Side-chain preferences of a minibinder against a HIT family protein

The target was a histidine triad (HIT) family protein from Chitinibacteraceae. Its binding site was a largely helical surface that included the C-terminal end of the chain, and the 79-residue minibinder faced it mainly with β-strands.

Target sequence: MNSDCVLCSDSGGEILWQDDFCRVVLVDEPGYPGFCRVILKQHTAEFSDLNAQDRQRLMQLVFAVESAIRSTLQPDKVNLASLGNMVPHLHWHLIPRFKEDRHFPAPIWAEAARPEVESKVSAKQLLALRIALQAI

Starting binder sequence: GLSFEVDGFTFMDPRENDDGTKTLFGYKVIDLRGPDDFAPVMASRTFPASASDAEVEAAVEEILAELKAQRDALLAAHQ

Predicted starting complex, target first:
Amino acid sequence: MNSDCVLCSDSGGEILWQDDFCRVVLVDEPGYPGFCRVILKQHTAEFSDLNAQDRQRLMQLVFAVESAIRSTLQPDKVNLASLGNMVPHLHWHLIPRFKEDRHFPAPIWAEAARPEVESKVSAKQLLALRIALQAI
Amino acid sequence: GLSFEVDGFTFMDPRENDDGTKTLFGYKVIDLRGPDDFAPVMASRTFPASASDAEVEAAVEEILAELKAQRDALLAAHQ
């Protein structure tokens, strides 16, 4: 554990699923309902620092989360990204994207393409996502 | 696919567990009294990876019956 790492000391979002290896959290990002992160529990900076079995295990979970997002929210795309420049602790962003969202087609961290949008994702769909993630 | 529907209930494709078994999970979010009033029903079955198509179909039918029973109970409780 690294006490200076925010992902070691805090969950990084609302925990929807976890085991001894990873946690899956729902991120409260305005304008991007269903934004999830898969966060490795141990403090490891790079994907290639993991052994082959753990790399495969992590990506299988990322795939399962993407599948849950697609089946419940039916977004136009899902963005998958492992960045870590700000927090060098392995985590994958999974971001449901709609053609009308604030930044489409740019990444959500780029300059906004439009001022604001109403979400296409209902509270009922978000409940369905939470349910589907429990089953991964 | 990633999921399929039977009688309006959503089934996630079977997930393979660490012990080699597979789990089939079904659910639905049920509308209650209004547009912001809803609740889930859910059920699952775990079976060996060697399960036949007939055994998987039987698991689907069992889950479906359980989901319908949960839905009916939920709707009755919210009358």
């Amino acid at each position: 554990m690294n006490s200076d790492c925010v992902l070691c000391s805090d969950s990084g979002g609302e925990i929807l699923w976890q085991d001894d290896f990873c946690r899956v959290v729902l991120v409260d990002e305005p304008g991007y309902p269903g934004f999830c992160r898969v966060i490795l529990k141990q403090h490891t900076a790079e994907f290639s620092d993991l052994n082959a079995q753990d790399r495969q295990r992590l990506m299988q979970l990322v795939f399962a989360v993407e599948s849950a997002i697609r089946s419940t929210l039916q977004p136009d795309k899902v963005n998958l990204a492992s960045l870590g420049n700000m927090v060098p602790h392995l985590h994958w962003h999974l971001i449901p994207r709609f053609k009308e969202d604030r930044h489409f087609p740019a990444p959500i961290w780029a300059e906004a393409a439009r001022p604001e949008v109403e979400s296409k994702v209902s509270a009922k769909q978000l409940l369905a996502l939470r349910i589907a993630l429990q089953a991964i | 696919g990633l999921s399929f529907e039977v009688d309006g209930f959503t089934f996630m494709d079977p997930r393979e567990n660490d012990d080699g078994t597979k789990t089939l999970f079904g659910y639905k979010v049920i509308d209650l009294r209004g547009p912001d009033d809803f609740a889930p029903v859910m059920a699952s079955r775990t079976f060996p990876a060697s399960a036949s198509d007939a055994e998987v179909e039987a698991a689907v039918e069992e889950i479906l019956a359980e989901l319908k029973a949960q839905r009916d109970a939920l709707l009755a409780a919210h009358q």

All structures and binding outcomes described here were computed rather than measured. Each mutant was made from the running best and compared with it, and its mutations were carried forward only where stated.

(1) Leucine 2, a binder loop residue lying against target Ser67 and Arg70, was mutated to tyrosine. In the prediction this appeared to improve binding, and the mutant became the running best. Tyr2 kept the contact with Ser67 and reached target Phe63 in place of Arg70. Its ring probably offered the helix a broader packing surface than leucine had.

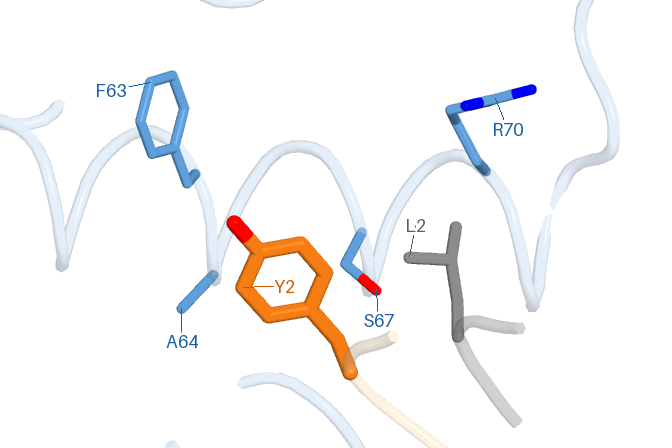
Leucine 2 to tyrosine, with the old side chain in gray, the new one in orange, and target Phe63, Ala64, Ser67 and Arg70 in blue. Here and below, any dashes link polar atoms that lie close in one sampled model; the text follows the consensus of the predictions, so the two can differ.

(2) Arginine 15, on binder strand 3, rested against target Ile136 and was mutated to valine. What this did, in essence, was reduce predicted binding. The mutant could not be placed reliably on the target, so its contacts were unknown. A short, branched side chain may have lacked the reach or charge suited to the target's C-terminal end.

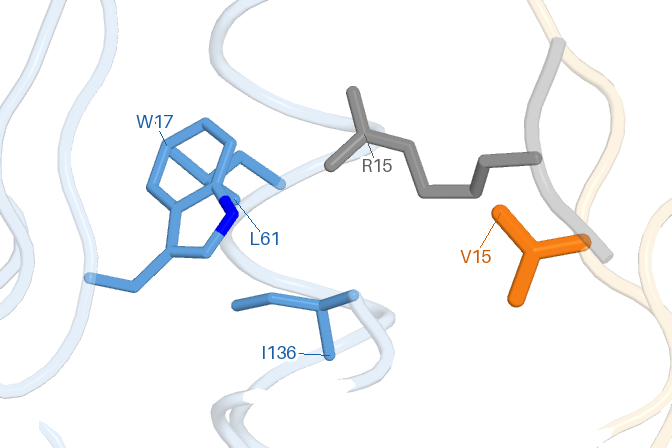
Arginine 15 to valine, with target Trp17, Leu61 and Ile136.

(3) Tyrosine 2 to isoleucine was combined with phenylalanine 38 to aspartate. The tyrosine had touched target Phe63 and Ser67, and the phenylalanine, on strand 5, had covered target Ala123, Lys124 and Leu127. The pair was judged likely to be a large setback, and no dependable binding position emerged. Replacing a hydrophobic ring with a charge beside Leu127 was a plausible cause, but the two mutations could not be assessed separately.

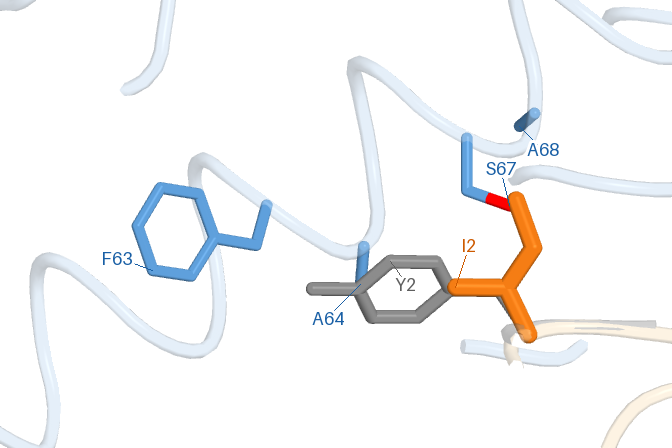
Tyrosine 2 to isoleucine, overlaid on the earlier design's pose, with target Phe63, Ala64, Ser67 and Ala68.

(4) Tyrosine 27, on binder strand 4, lay against target Ala128 and Ile131 and was mutated to phenylalanine. With this mutation in place, the running best was predicted to be far outperformed, and the mutant succeeded it. Phe27 kept both contacts and added target Ala132. Elsewhere, binder Tyr2 reached target Arg70, and binder Ser3 formed a hydrogen bond to target Ser71. Removing the hydroxyl probably let the ring settle into a nonpolar patch without the cost of burying a polar group.

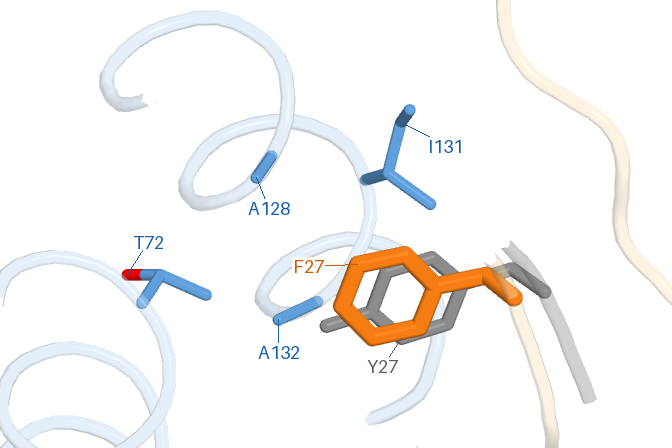
Tyrosine 27 to phenylalanine, with target Thr72, Ala128, Ile131 and Ala132.

(5) Binder phenylalanine 38, in contact with target Ala123, Lys124 and Leu127, was mutated to valine. Given this mutation, binding was expected to be diminished. Val38 retained only Lys124, against which binder Asp31 now also packed. The smaller side chain apparently could not span the same stretch of helix, suggesting that size mattered here as well as hydrophobicity.

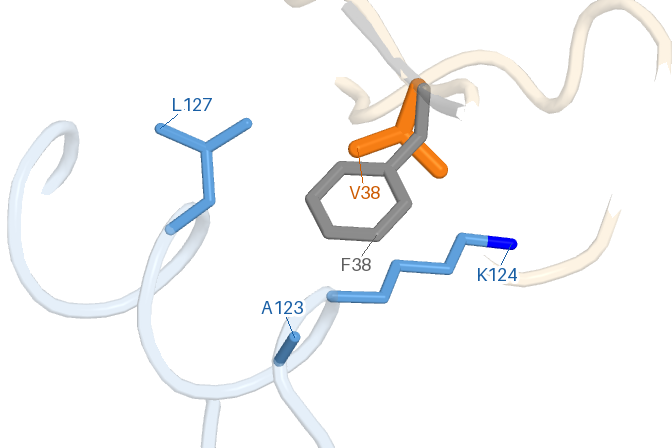
Phenylalanine 38 to valine, with target Ala123, Lys124 and Leu127.

(6) Aspartate 31, on binder strand 4, formed a salt bridge with target Lys124 and was mutated to glycine. This appeared to impair modelled binding severely. Gly31 only grazed the lysine. Loss of the charge pair was the simplest explanation, although glycine may also have loosened the strand.

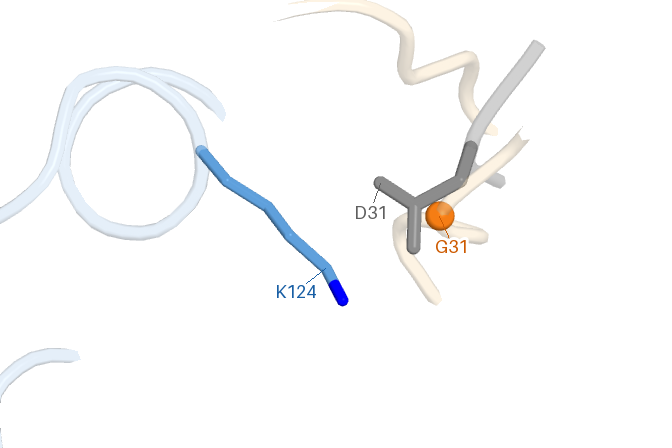
Aspartate 31 to glycine, with target Lys124.

(7) Valine 29, on binder strand 4, sat among target Lys124, Leu127 and Ala128 and was mutated to tyrosine. The basic effect was to reduce predicted binding sharply. No trustworthy arrangement of the complex was found. A bulky ring with a polar tip probably did not fit the space that valine had occupied against the helix.

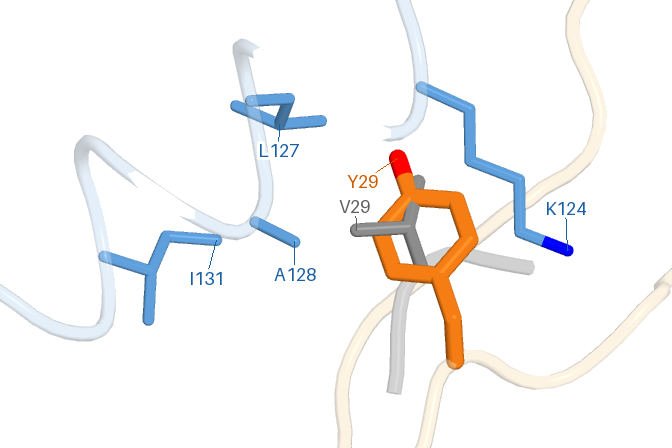
Valine 29 to tyrosine, with target Lys124, Leu127, Ala128 and Ile131.

(8) Glycine 1, at the binder's N-terminus, lightly brushed target Phe63 and was mutated to valine. The prediction marked this as a likely setback. Val1 made no lasting contact, while binder Tyr2 lost target Arg70 and binder Met12 gained target Ala132. The flexibility of glycine may have helped to position the neighbouring tyrosine.

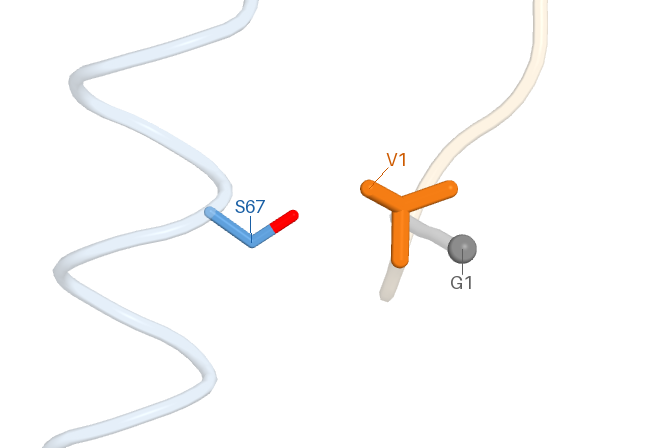
Glycine 1 to valine, with target Ser67.

(9) Arginine 15 to asparagine was paired with aspartate 31 to glycine. By this stage the arginine made only marginal contact with target Ala135 and Ile136, while the aspartate held its salt bridge to target Lys124. With both mutations made, the running best was predicted to remain by far the better binder. The mutant had no well-defined placement. Since the glycine mutation had been very damaging alone, it could have accounted for the result, leaving the role of asparagine unresolved.

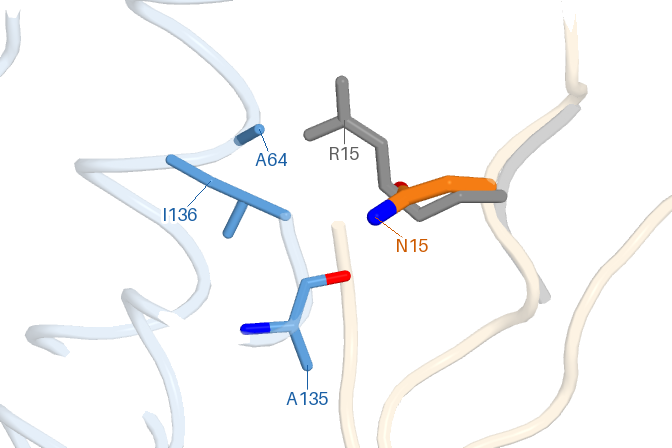
Arginine 15 to asparagine, overlaid on the earlier design's pose, with target Ala64, Ala135 and Ile136.

(10) Proline 40, on binder strand 5, touched target Ile131 and was mutated to leucine. Given this change, greatly diminished binding was expected. Leu40 still touched Ile131, but binder Met42 no longer did. Binder Tyr2 moved from target Ser67 and Arg70 to Phe63 and Ala64, and binder Ser3 gained a hydrogen bond to the Ser67 backbone. These shifts suggested that the compact, rigid proline had helped to seat the whole sheet.

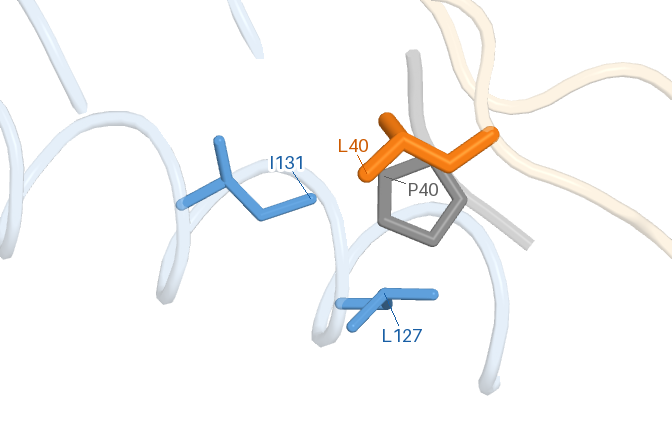
Proline 40 to leucine, with target Leu127 and Ile131.

(11) Binder valine 29, packed against target Lys124, Leu127 and Ala128, was mutated to methionine. This appeared to impair computed binding. Met29 touched the same residues, so the contacts did not explain the difference. Valine may have been favored for its small size and its tendency to support a β-strand.

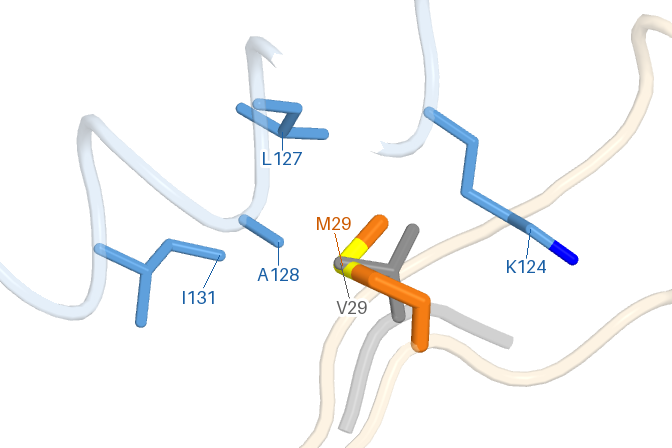
Valine 29 to methionine, with target Lys124, Leu127, Ala128 and Ile131.

(12) Leucine 32, in a binder loop with no persistent target contact, was mutated to phenylalanine. What the mutation did was lower predicted binding. Phe32 likewise found no stable partner, although binder Arg15 gained a hydrogen bond to the backbone of target Ile136 and binder Asp31 packed against target Lys124. These contacts offered no explanation for the decline.

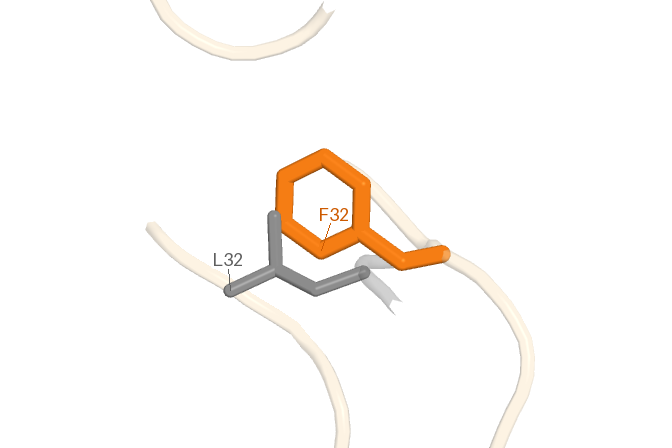
Leucine 32 to phenylalanine, with no target residue near enough to be drawn.

(13) Phenylalanine 25, on binder strand 4, lay across target Ile131 and Ala135 and was mutated to tyrosine. This was likely a setback for modelled binding. Tyr25 kept only Ala135, binder Tyr2 lost target Arg70, and binder Met12 gained target Ala132. Binder Asp18 also approached the like-charged target Asp19 and Asp20. The added hydroxyl may have displaced the ring from Ile131 and shifted the binder unfavorably.

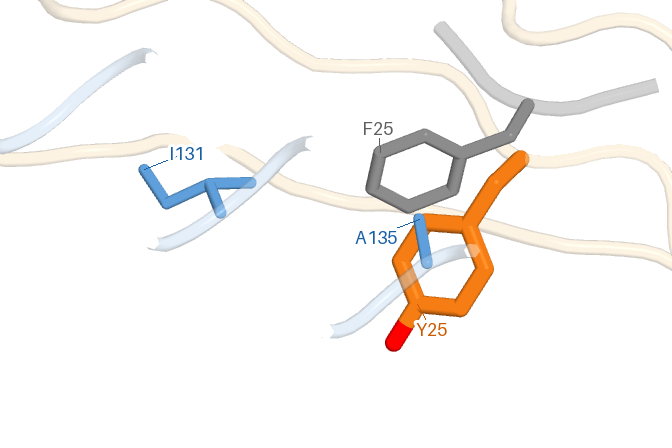
Phenylalanine 25 to tyrosine, with target Ile131 and Ala135.

(14) Binder valine 29, still against target Lys124, Leu127 and Ala128, was mutated to lysine. With this substitution, the running best was predicted to stay much the stronger binder. The mutant's position on the target was uncertain. Like tyrosine and methionine, lysine was probably too long, and it would also have brought a positive charge close to target Lys124.

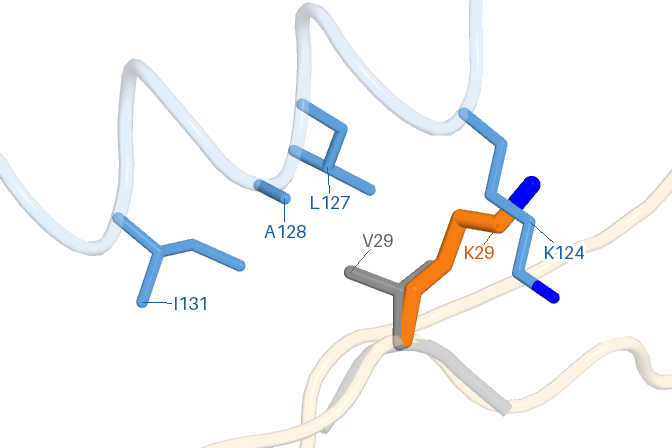
Valine 29 to lysine, overlaid on the earlier design's pose, with target Lys124, Leu127, Ala128 and Ile131.

(15) Binder phenylalanine 25, touching target Ile131 and Ala135, was mutated to tryptophan. Given this mutation, weaker binding was expected. Trp25 retained only Ala135, binder Tyr2 lost target Arg70, and binder Asp18 drew near target Asp19. The resemblance to the tyrosine mutant suggested that rings larger or more polar than phenylalanine could not sit properly on Ile131.

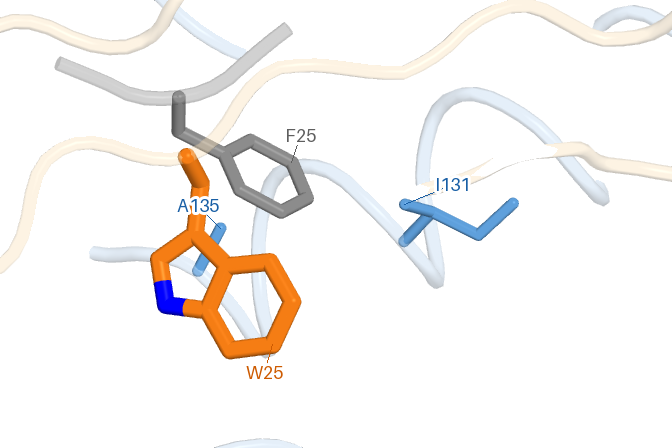
Phenylalanine 25 to tryptophan, with target Ile131 and Ala135.

(16) Arginine 15 to lysine was combined with methionine 42 to arginine. The arginine had skimmed target Ala135 and Ile136, and the methionine, on strand 5, had rested on target Ile131. Together the mutations appeared to improve predicted binding, and both entered the running best. Lys15 packed against Ile136, whereas Arg42 only brushed target Ile131 and Gln134. Binder Met12 gained target Ser67, and binder Phe27 gained target Thr72. A closer fit to that helix may have helped, but neither mutation could be credited alone.

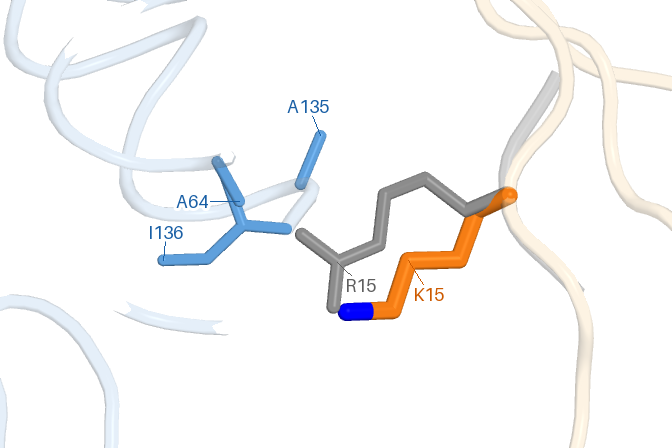
Arginine 15 to lysine, with target Ala64, Ala135 and Ile136.

(17) Binder aspartate 31, the salt-bridge partner of target Lys124, was mutated to tyrosine. This appeared to impair predicted binding greatly. Tyr31 packed against the lysine, and the backbone of binder Val29 gained a hydrogen bond to it, but neither seemed to compensate. Together with the glycine mutant, this pointed to negative charge as the important property at position 31.

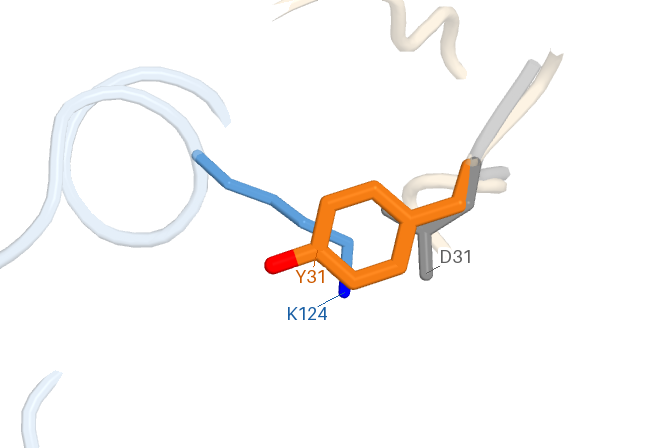
Aspartate 31 to tyrosine, with target Lys124.

The best design overall was mutant 16, which carried leucine 2 to tyrosine, arginine 15 to lysine, tyrosine 27 to phenylalanine and methionine 42 to arginine. It was predicted to bind far better than the starting design, and its interface was modelled with confidence.

Final binder sequence: GYSFEVDGFTFMDPKENDDGTKTLFGFKVIDLRGPDDFAPVRASRTFPASASDAEVEAAVEEILAELKAQRDALLAAHQ

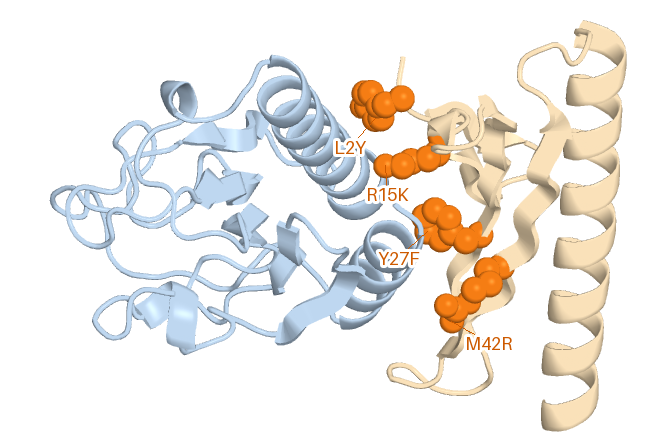
The final complex, with the target in pale blue, the binder in pale orange, and side chains that differ from the start as orange spheres.

Overall, the predictions favored a closely fitted nonpolar face against the target helix running from Ala123 to Ala135. On the binder, this meant phenylalanines at positions 25, 27 and 38, a compact valine at 29 and proline at 40, with aspartate at 31 to pair with target Lys124. On the other helix, binder Tyr2, Ser3 and Met12 engaged the region around target Ser67 and Ser71, with tyrosine preferred to leucine at position 2. A long, positively charged side chain seemed to suit position 15, although lysine there and arginine at 42 were supported only as a pair. The predictions disfavored ring hydroxyls at 25 and 27, larger residues at 25, 29 and 40, a smaller one at 38, added bulk at loop positions 1 and 32, and loss of the negative charge at 31.